The target is Appr-1-p processing domain protein.

Target sequence: MSLVIVKGDLLQSDCNVIAHQANCFSSMEAGIAKQIKNLYPQAYEADRDFPYPPEQRLGKISVAKVAEDRYVVNLYGQFRYDGPGPKTDYAALESALTEMFRYAYEGLSNPKFGVPYKIGCGLAGGDWAKVSEILDRVSDQFNQAIYAYKLE

Starting binder: QNTEEEININTVTVERDGVERTYTVTNYFTFFKDENGEVVDFDDKGTVTDENGEEVKDRKFVRALRQLFFPMLRVRGFRRFLRRFRRFRR

A model of the two together, with the target as the first chain:
Amino acid sequence: MSLVIVKGDLLQSDCNVIAHQANCFSSMEAGIAKQIKNLYPQAYEADRDFPYPPEQRLGKISVAKVAEDRYVVNLYGQFRYDGPGPKTDYAALESALTEMFRYAYEGLSNPKFGVPYKIGCGLAGGDWAKVSEILDRVSDQFNQAIYAYKLE
Amino acid sequence: QNTEEEININTVTVERDGVERTYTVTNYFTFFKDENGEVVDFDDKGTVTDENGEEVKDRKFVRALRQLFFPMLRVRGFRRFLRRFRRFRR
């Protein structure tokens, strides 16, 4: 099992790769995305300045180096942030996570991956059973643990 | 050869299948030093025990819990050097 659910604050963790699900319109105004924007404005800048139009972002990542050994990853796992119904695109999320692991494999010697508990499942309406299976499968493919941080 | 041993014992509470469980994570380090006292290599071992004191045998899960307390291995160059050094010594 490569997904580990731990108690704690993701943004206070020692993870050097911190990821969250982003929409394709650079709207970091709610949830953990707003906290990330406030703490690491470089992550918002990477999202805003990503050189693809919204319709081409799904399934990709943008990355911000926010400190010497800390990176924030915008996972384009949903197209919009508004409107009815679930927003999470499971195939896109899986693709984005795969790109993240590949990016870290090429550039980091000992990455520690952190995500919010129930990533893609709050306002984006994803099913945690499906998302957690994707997290476990992709991280297992790269033989790397991924830590989901649950606030209490 | 000049060696130094270190033991780190930590506890962590994780959620598995909707149930919170607390594990004890024990990491053993053996540091190999040169004649100037500088660390040139290390070896590590670890165990994870559950709340009943029984050893956890799921190797991927054990590795994941140990990595929560393994920040010294995150430097790419140092890690790559150590792997090559270990292979040379085998």

Every structure and outcome here is predicted, and none rests on measured binding.

## Trial 1

The binder's Lys60 forms a salt bridge with the target's Asp140, and its Gln67 grazes the target's Ala145 and Tyr147. Are aspartate in place of Lys60 and arginine in place of Gln67 predicted to help binding, hinder it, or neither?

Result: A hindrance, with no reliable pose. Aspartate may repel Asp140. The starting binder remains the working design.

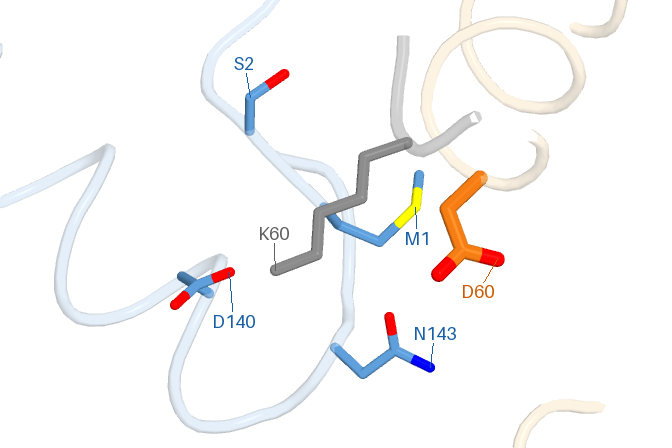
Aspartate in place of Lys60 near the target's Asp140 and Asn143, with the old side chain gray, the new orange and target residues blue. Here and below, any dashes link polar atoms that lie close in one sampled model; the text follows the consensus of the predictions, so the two can differ.

## Trial 2

Glu15 pairs backbones with the target's Ile5 and forms a salt bridge with its Lys150. Ala64's backbone hydrogen-bonds to the target's Tyr147. Should arginine in place of Glu15 and asparagine in place of Ala64 weaken predicted binding?

Result: Yes, and the placement becomes uncertain. Arginine plausibly turns attraction to Lys150 into repulsion.

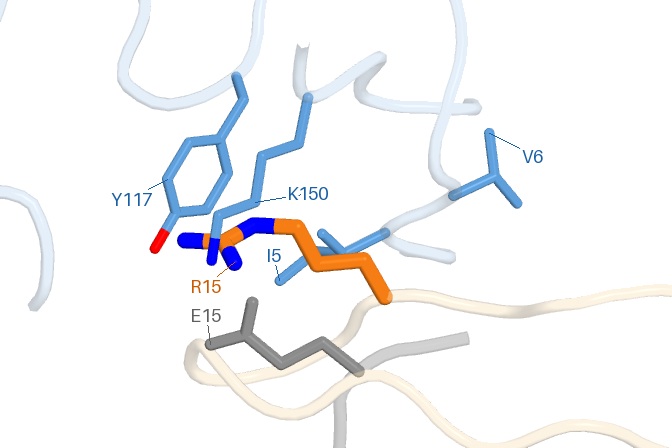
Arginine in place of Glu15, overlaid on the earlier pose near the target's Ile5 and Lys150.

## Trial 3

Val14 rests against the target's Val4, Glu20 forms a salt bridge with its Lys7, and Arg76 has no lasting contact. Is predicted binding worse with tryptophan in place of Val14, glutamine in place of Glu20 and leucine in place of Arg76?

Result: Yes, it is worse, with no dependable pose. Crowding at position 14 or the lost charge pair could be responsible.

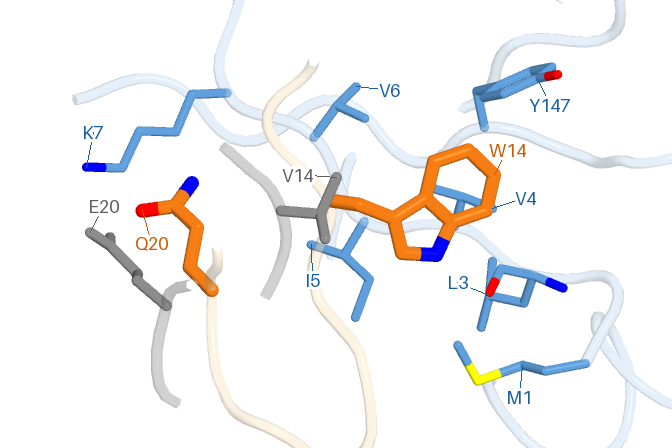
Tryptophan and glutamine in place of Val14 and Glu20, overlaid on the earlier pose near the target's Val4 and Lys7.

## Trial 4

Val14, on the first strand, meets the target's Val4, while Ala64, on the first helix, meets its Tyr147. What is the predicted verdict on tyrosine in place of Val14 and isoleucine in place of Ala64?

Result: A hindrance, and the pose is unresolved. Either larger side chain may fit poorly.

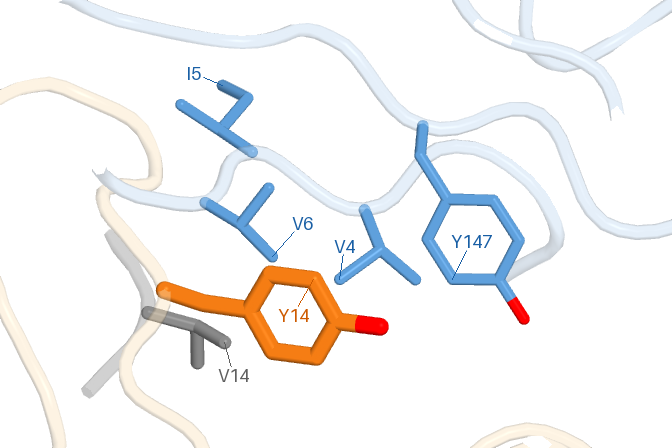
Tyrosine in place of Val14, overlaid on the earlier pose near the target's Val4 and Val6.

## Trial 5

The same two positions change along with Gln67, which skims the target's Ala145 and Tyr147. Should leucine in place of Val14, tryptophan in place of Ala64 and methionine in place of Gln67 lower predicted affinity?

Result: Yes, with no convincing placement. Tryptophan may be too bulky where the helix approaches the target.

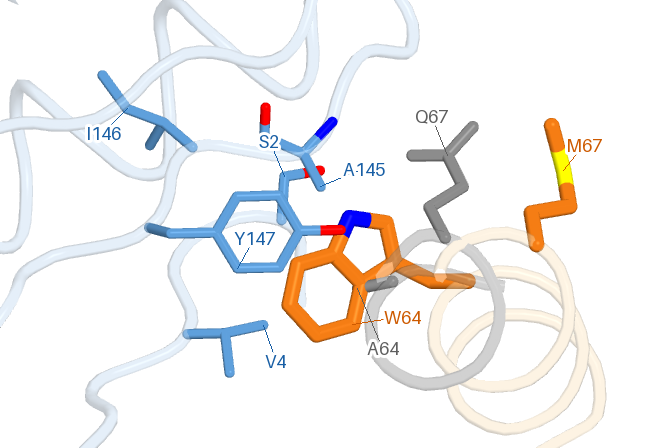
Tryptophan and methionine in place of Ala64 and Gln67, overlaid on the earlier pose near the target's Ala145 and Tyr147.

## Trial 6

Arg63 hydrogen-bonds to the target's Asn143, while Arg76 has no regular partner. Is predicted binding worse with glutamine in place of Arg63 and valine in place of Arg76?

Result: No, it is about equivalent, and neither is kept. In a shifted pose, Gln63 lies against the target's Met1 and Val76 brushes its Tyr105, Asn143 and Gln144. New hydrogen bonds from Thr13 and Arg74 to the target's Lys7 and Pro111 may offset the lost one.

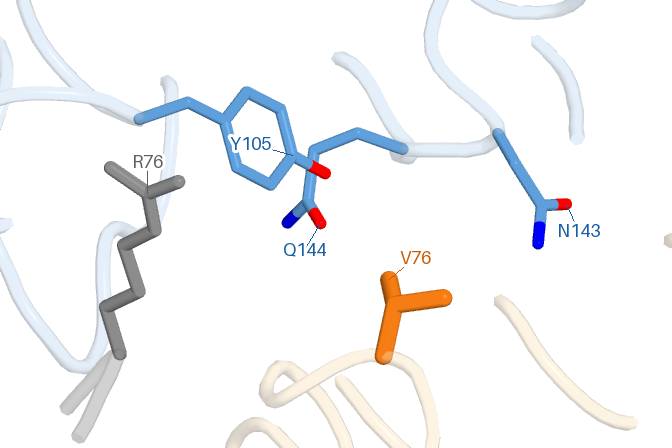
Valine in place of Arg76 near the target's Tyr105, Asn143 and Gln144, with the old binder overlaid on the new pose.

## Trial 7

Glu15 engages the target's Ile5 and Lys150, Arg16 grazes its Met1, and Ala64 bonds to its Tyr147. Do glutamine in place of both Glu15 and Arg16, and glutamate in place of Ala64, help or hinder predicted binding?

Result: They hinder it, leaving the pose uncertain. As in trial 2, losing Glu15's charge cannot be separated from enlarging Ala64.

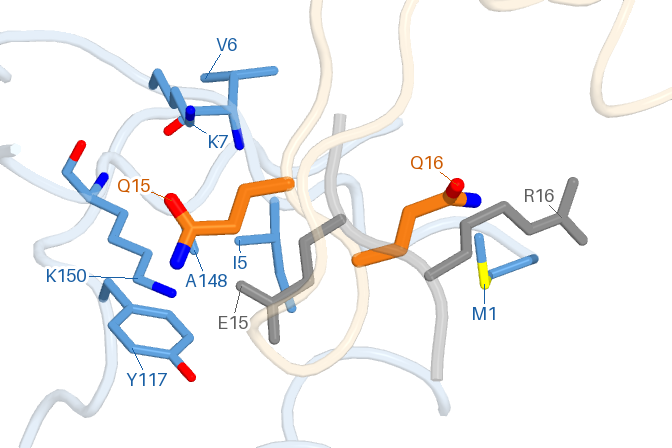
Glutamine in place of Glu15 and Arg16, overlaid on the earlier pose near the target's Met1, Ile5 and Lys150.

## Trial 8

Glu20 pairs with the target's Lys7, Gln67 skims its Ala145 and Tyr147, and Arg79 brushes its Ser109. Should lysine in place of Glu20, isoleucine in place of Gln67 and histidine in place of Arg79 weaken predicted binding?

Result: Yes, and no trustworthy pose emerges. Lysine facing Lys7 is a likely liability.

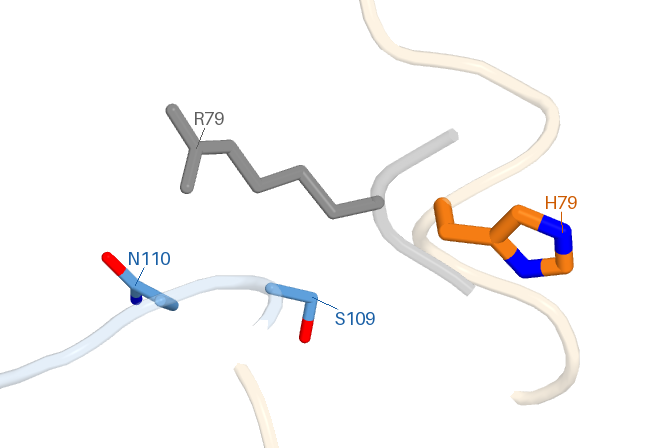
Histidine in place of Arg79, overlaid on the earlier pose near the target's Ser109 and Asn110.

## Trial 9

Glu20 holds the target's Lys7, Leu65 grazes its Val4, and Arg76 lacks a stable contact. Is predicted binding worse with glutamine in place of Glu20, alanine in place of Leu65 and lysine in place of Arg76?

Result: Yes, with an unsettled pose. Every variant lacking Glu20 has done worse, suggesting that its salt bridge matters.

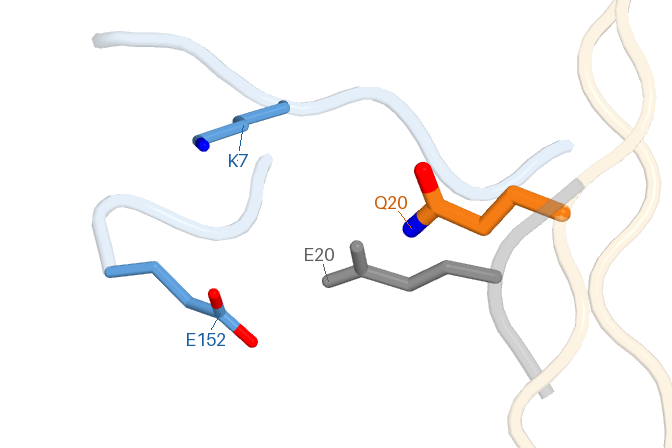
Glutamine in place of Glu20 near the target's Lys7 and Glu152.

## Trial 10

Thr13 lightly touches the target's Val6 and Lys7, Val14 meets its Val4, and Arg76 has no fixed partner. What is the predicted verdict on isoleucine in place of both Thr13 and Val14, with lysine in place of Arg76?

Result: No real change, so none is kept. Ile14 reaches the target's Val6 as well as Val4, while the other two contact patterns stay the same. Modest branched side chains seem compatible with this strand.

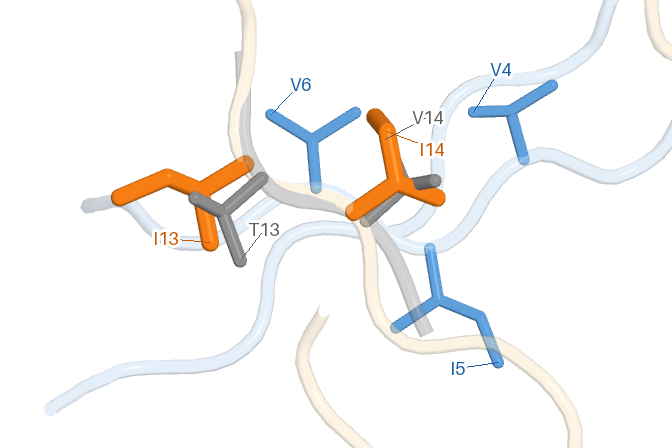
Isoleucine in place of Thr13 and Val14 near the target's Val4, Ile5 and Val6.

## Trial 11

Again Val14 starts against the target's Val4, and Arg76 without a partner. Should isoleucine in place of Val14 and serine in place of Arg76 reduce predicted affinity?

Result: Yes, and the placement is unreliable. Ile14 was tolerated alongside Ile13 and Lys76, and the contacts do not explain the difference.

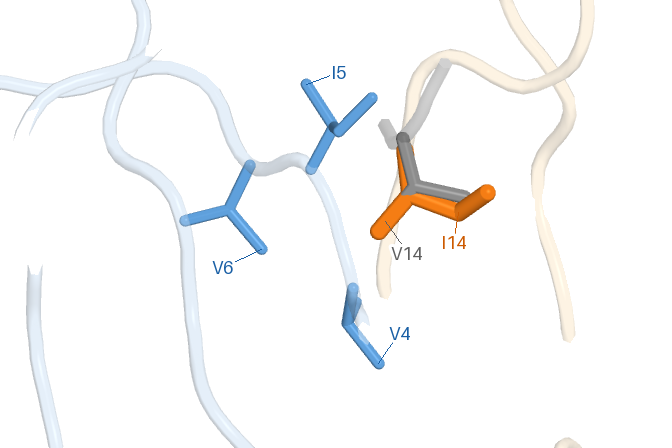
Isoleucine in place of Val14 near the target's Val4 and Val6.

## Trial 12

The binder's loop residues Phe70 and Leu73 make no lasting target contact. Is predicted binding worse with arginine in place of Phe70 and tyrosine in place of Leu73?

Result: No, it is far better, and this becomes the working design. Arg70's backbone hydrogen-bonds to the target's Lys112, while Tyr73 finds no partner. The pose shifts, Thr13 pairs backbones with the target's Lys7, and Lys60 stops packing against its Asp140 but keeps the salt bridge. The pair may help the loop settle.

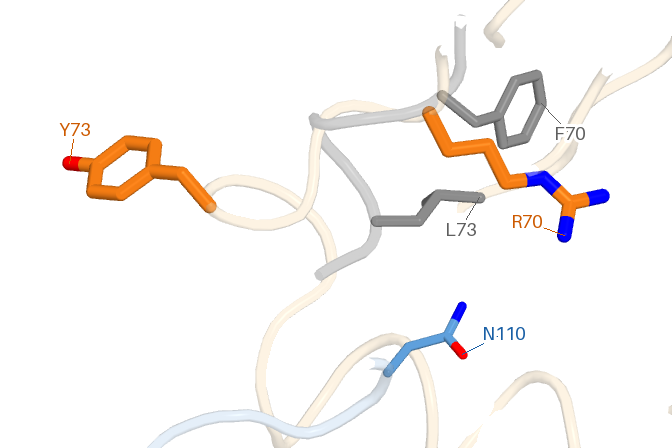
Arginine and tyrosine in place of Phe70 and Leu73 near the target's Asn110.

## Trial 13

Phe69 grazes the target's Lys112, and Arg76 now brushes its Glu68. Do tryptophan in place of Phe69 and histidine in place of Arg76 help or hinder predicted binding?

Result: A hindrance. Trp69 still only grazes Lys112, and His76 has no steady contact. The binder shifts and Arg70 loses its bond to Lys112, a plausible cause.

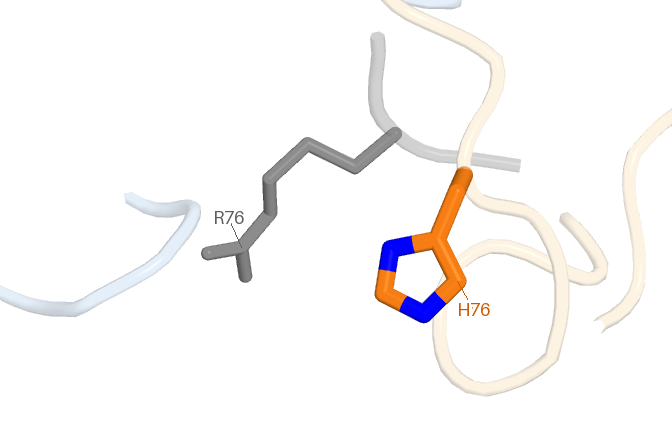
Histidine in place of Arg76, with the old binder overlaid on the new pose and no target residue close enough to draw.

## Trial 14

Leu68 lies against the target's Tyr147 and bonds through its backbone to the target's Lys112. Arg76 skims the target's Glu68. Should asparagine in place of Leu68 and alanine in place of Arg76 weaken predicted binding?

Result: Yes, greatly, with no credible pose. Polar asparagine probably replaces leucine poorly against the aromatic ring.

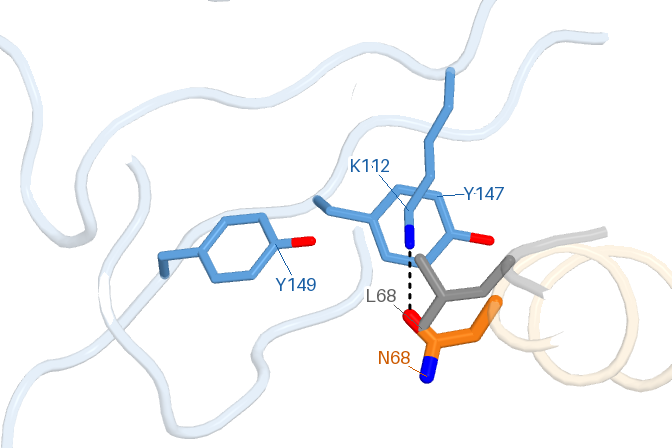
Asparagine in place of Leu68 near the target's Lys112, Tyr147 and Tyr149.

## Trial 15

Lys60 forms a salt bridge with the target's Asp140, and Arg80 has no lasting contact. Is predicted binding worse with leucine in place of Lys60 and lysine in place of Arg80?

Result: Yes, far worse. The pose moves, Leu60 only brushes the target's Met1, and Lys80 remains unengaged. The lost salt bridge is the likelier cause.

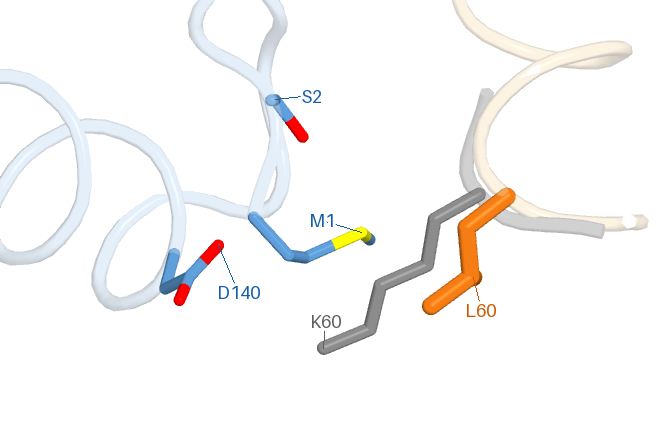
Leucine in place of Lys60 near the target's Met1 and Asp140.

## Trial 16

Lys60 pairs with the target's Asp140, and Leu68 meets its Tyr147 and Lys112. What is the predicted verdict on valine in place of Lys60 and glutamate in place of Leu68?

Result: A large hindrance, with the pose unresolved. Removing a salt bridge and putting charge into a hydrophobic contact may both hurt.

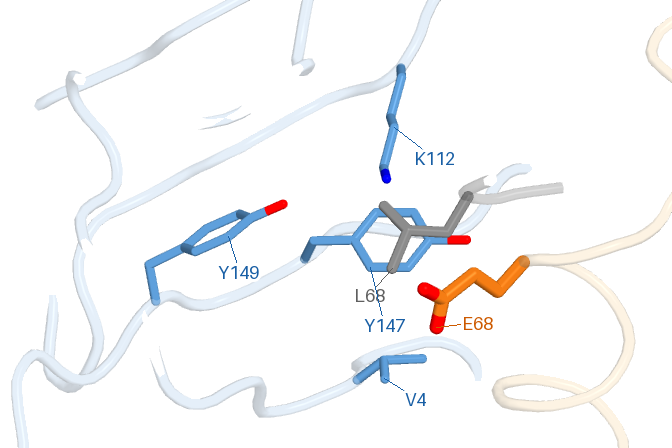
Glutamate in place of Leu68 near the target's Lys112, Tyr147 and Tyr149.

## Trial 17

Met72 rests on the target's Asn16 and Lys112, while Phe32 and Tyr73 lack steady contacts. Should tyrosine in place of Phe32, aspartate in place of Met72 and leucine in place of Tyr73 weaken predicted binding?

Result: No, it should improve, and this becomes the working design. In a shifted pose, Asp72 lies along the target's Leu108, Ser109 and Asn110, hydrogen-bonding to Ser109's side chain and the backbones of Ser109 and Asn110. Leu73's backbone also bonds to Ser109, while Tyr32 stays unengaged. Arg63 gains a bond to the target's Asn143 backbone, and Gln67 to its Asn110 and Pro111. Aspartate accepts hydrogen bonds well and probably suits this polar loop, though its effect is not isolated.

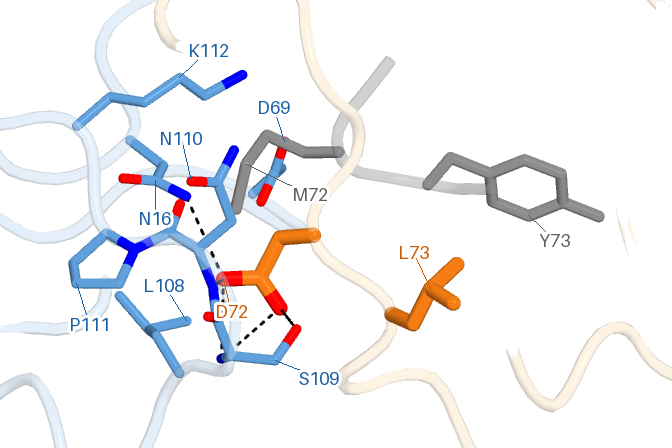
Aspartate and leucine in place of Met72 and Tyr73 near the target's Leu108, Ser109 and Asn110.

## Trial 18

Leu68 contacts the target's Asp14, Tyr147 and Lys112, Pro71 grazes its Asn110, and Arg74 bonds to its Gly107 backbone and rests on its Leu108. Is predicted binding worse with arginine in place of Leu68 and leucine in place of both Pro71 and Arg74?

Result: Yes, far worse. Arg68 gains a salt bridge with Asp14 but sits near positively charged Lys112. Leu71 still grazes Asn110, and Leu74 trades the Gly107 bond for contact with the target's Ser109. As the pose shifts, Lys60 regains its salt bridge, and Gln67 swaps bonds to the target's Asn110, Pro111 and Gln144 for its Asn143 and Ala145. Repulsion and a loosened loop may outweigh the gains.

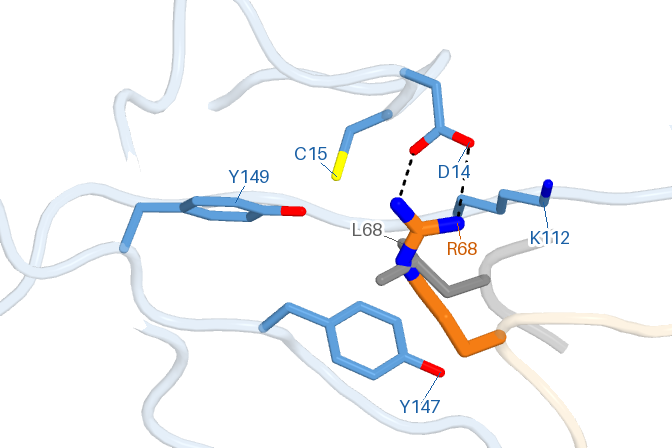
Arginine in place of Leu68 near the target's Asp14, Lys112 and Tyr147.

## The resulting design

The best design comes from trial 17, with a confidently modelled interface and far better predicted binding than the start. It carries Tyr32, Arg70 and Asp72, with position 73 back to leucine.

Final binder: QNTEEEININTVTVERDGVERTYTVTNYFTFYKDENGEVVDFDDKGTVTDENGEEVKDRKFVRALRQLFRPDLRVRGFRRFLRRFRRFRR

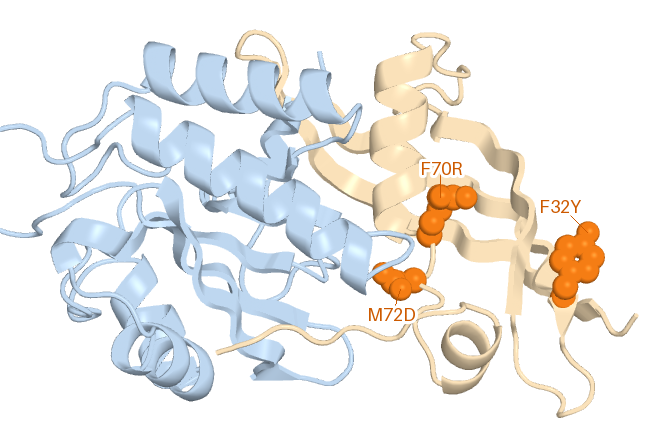
The final complex, with the target pale blue, the binder pale orange and side chains that differ from the start as orange spheres.

## What this target wants

Replacements always came in groups, so individual preferences are inferences. Along the target's strand from Val4 to Lys7, the predictions favor backbone pairing through binder positions 13 and 15, a modest hydrophobic residue such as Val14, and acidic Glu15 and Glu20 facing the target's Lys150 and Lys7.

On the binder's helix, they favor small Ala64 and hydrophobic Leu68 by the target's Tyr147, with Arg63 and Gln67 supplying hydrogen bonds. Lys60 seems worth keeping, although its salt bridge is absent from the final pose. Along the target's Gly107 to Lys112, they favor a hydrogen-bonding loop with Arg70, Asp72 and Arg74.

They disfavor aromatic bulk at binder position 14, larger residues at 64, polar or charged residues at 68, and neutralizing or reversing the charges at 15, 20 and 60.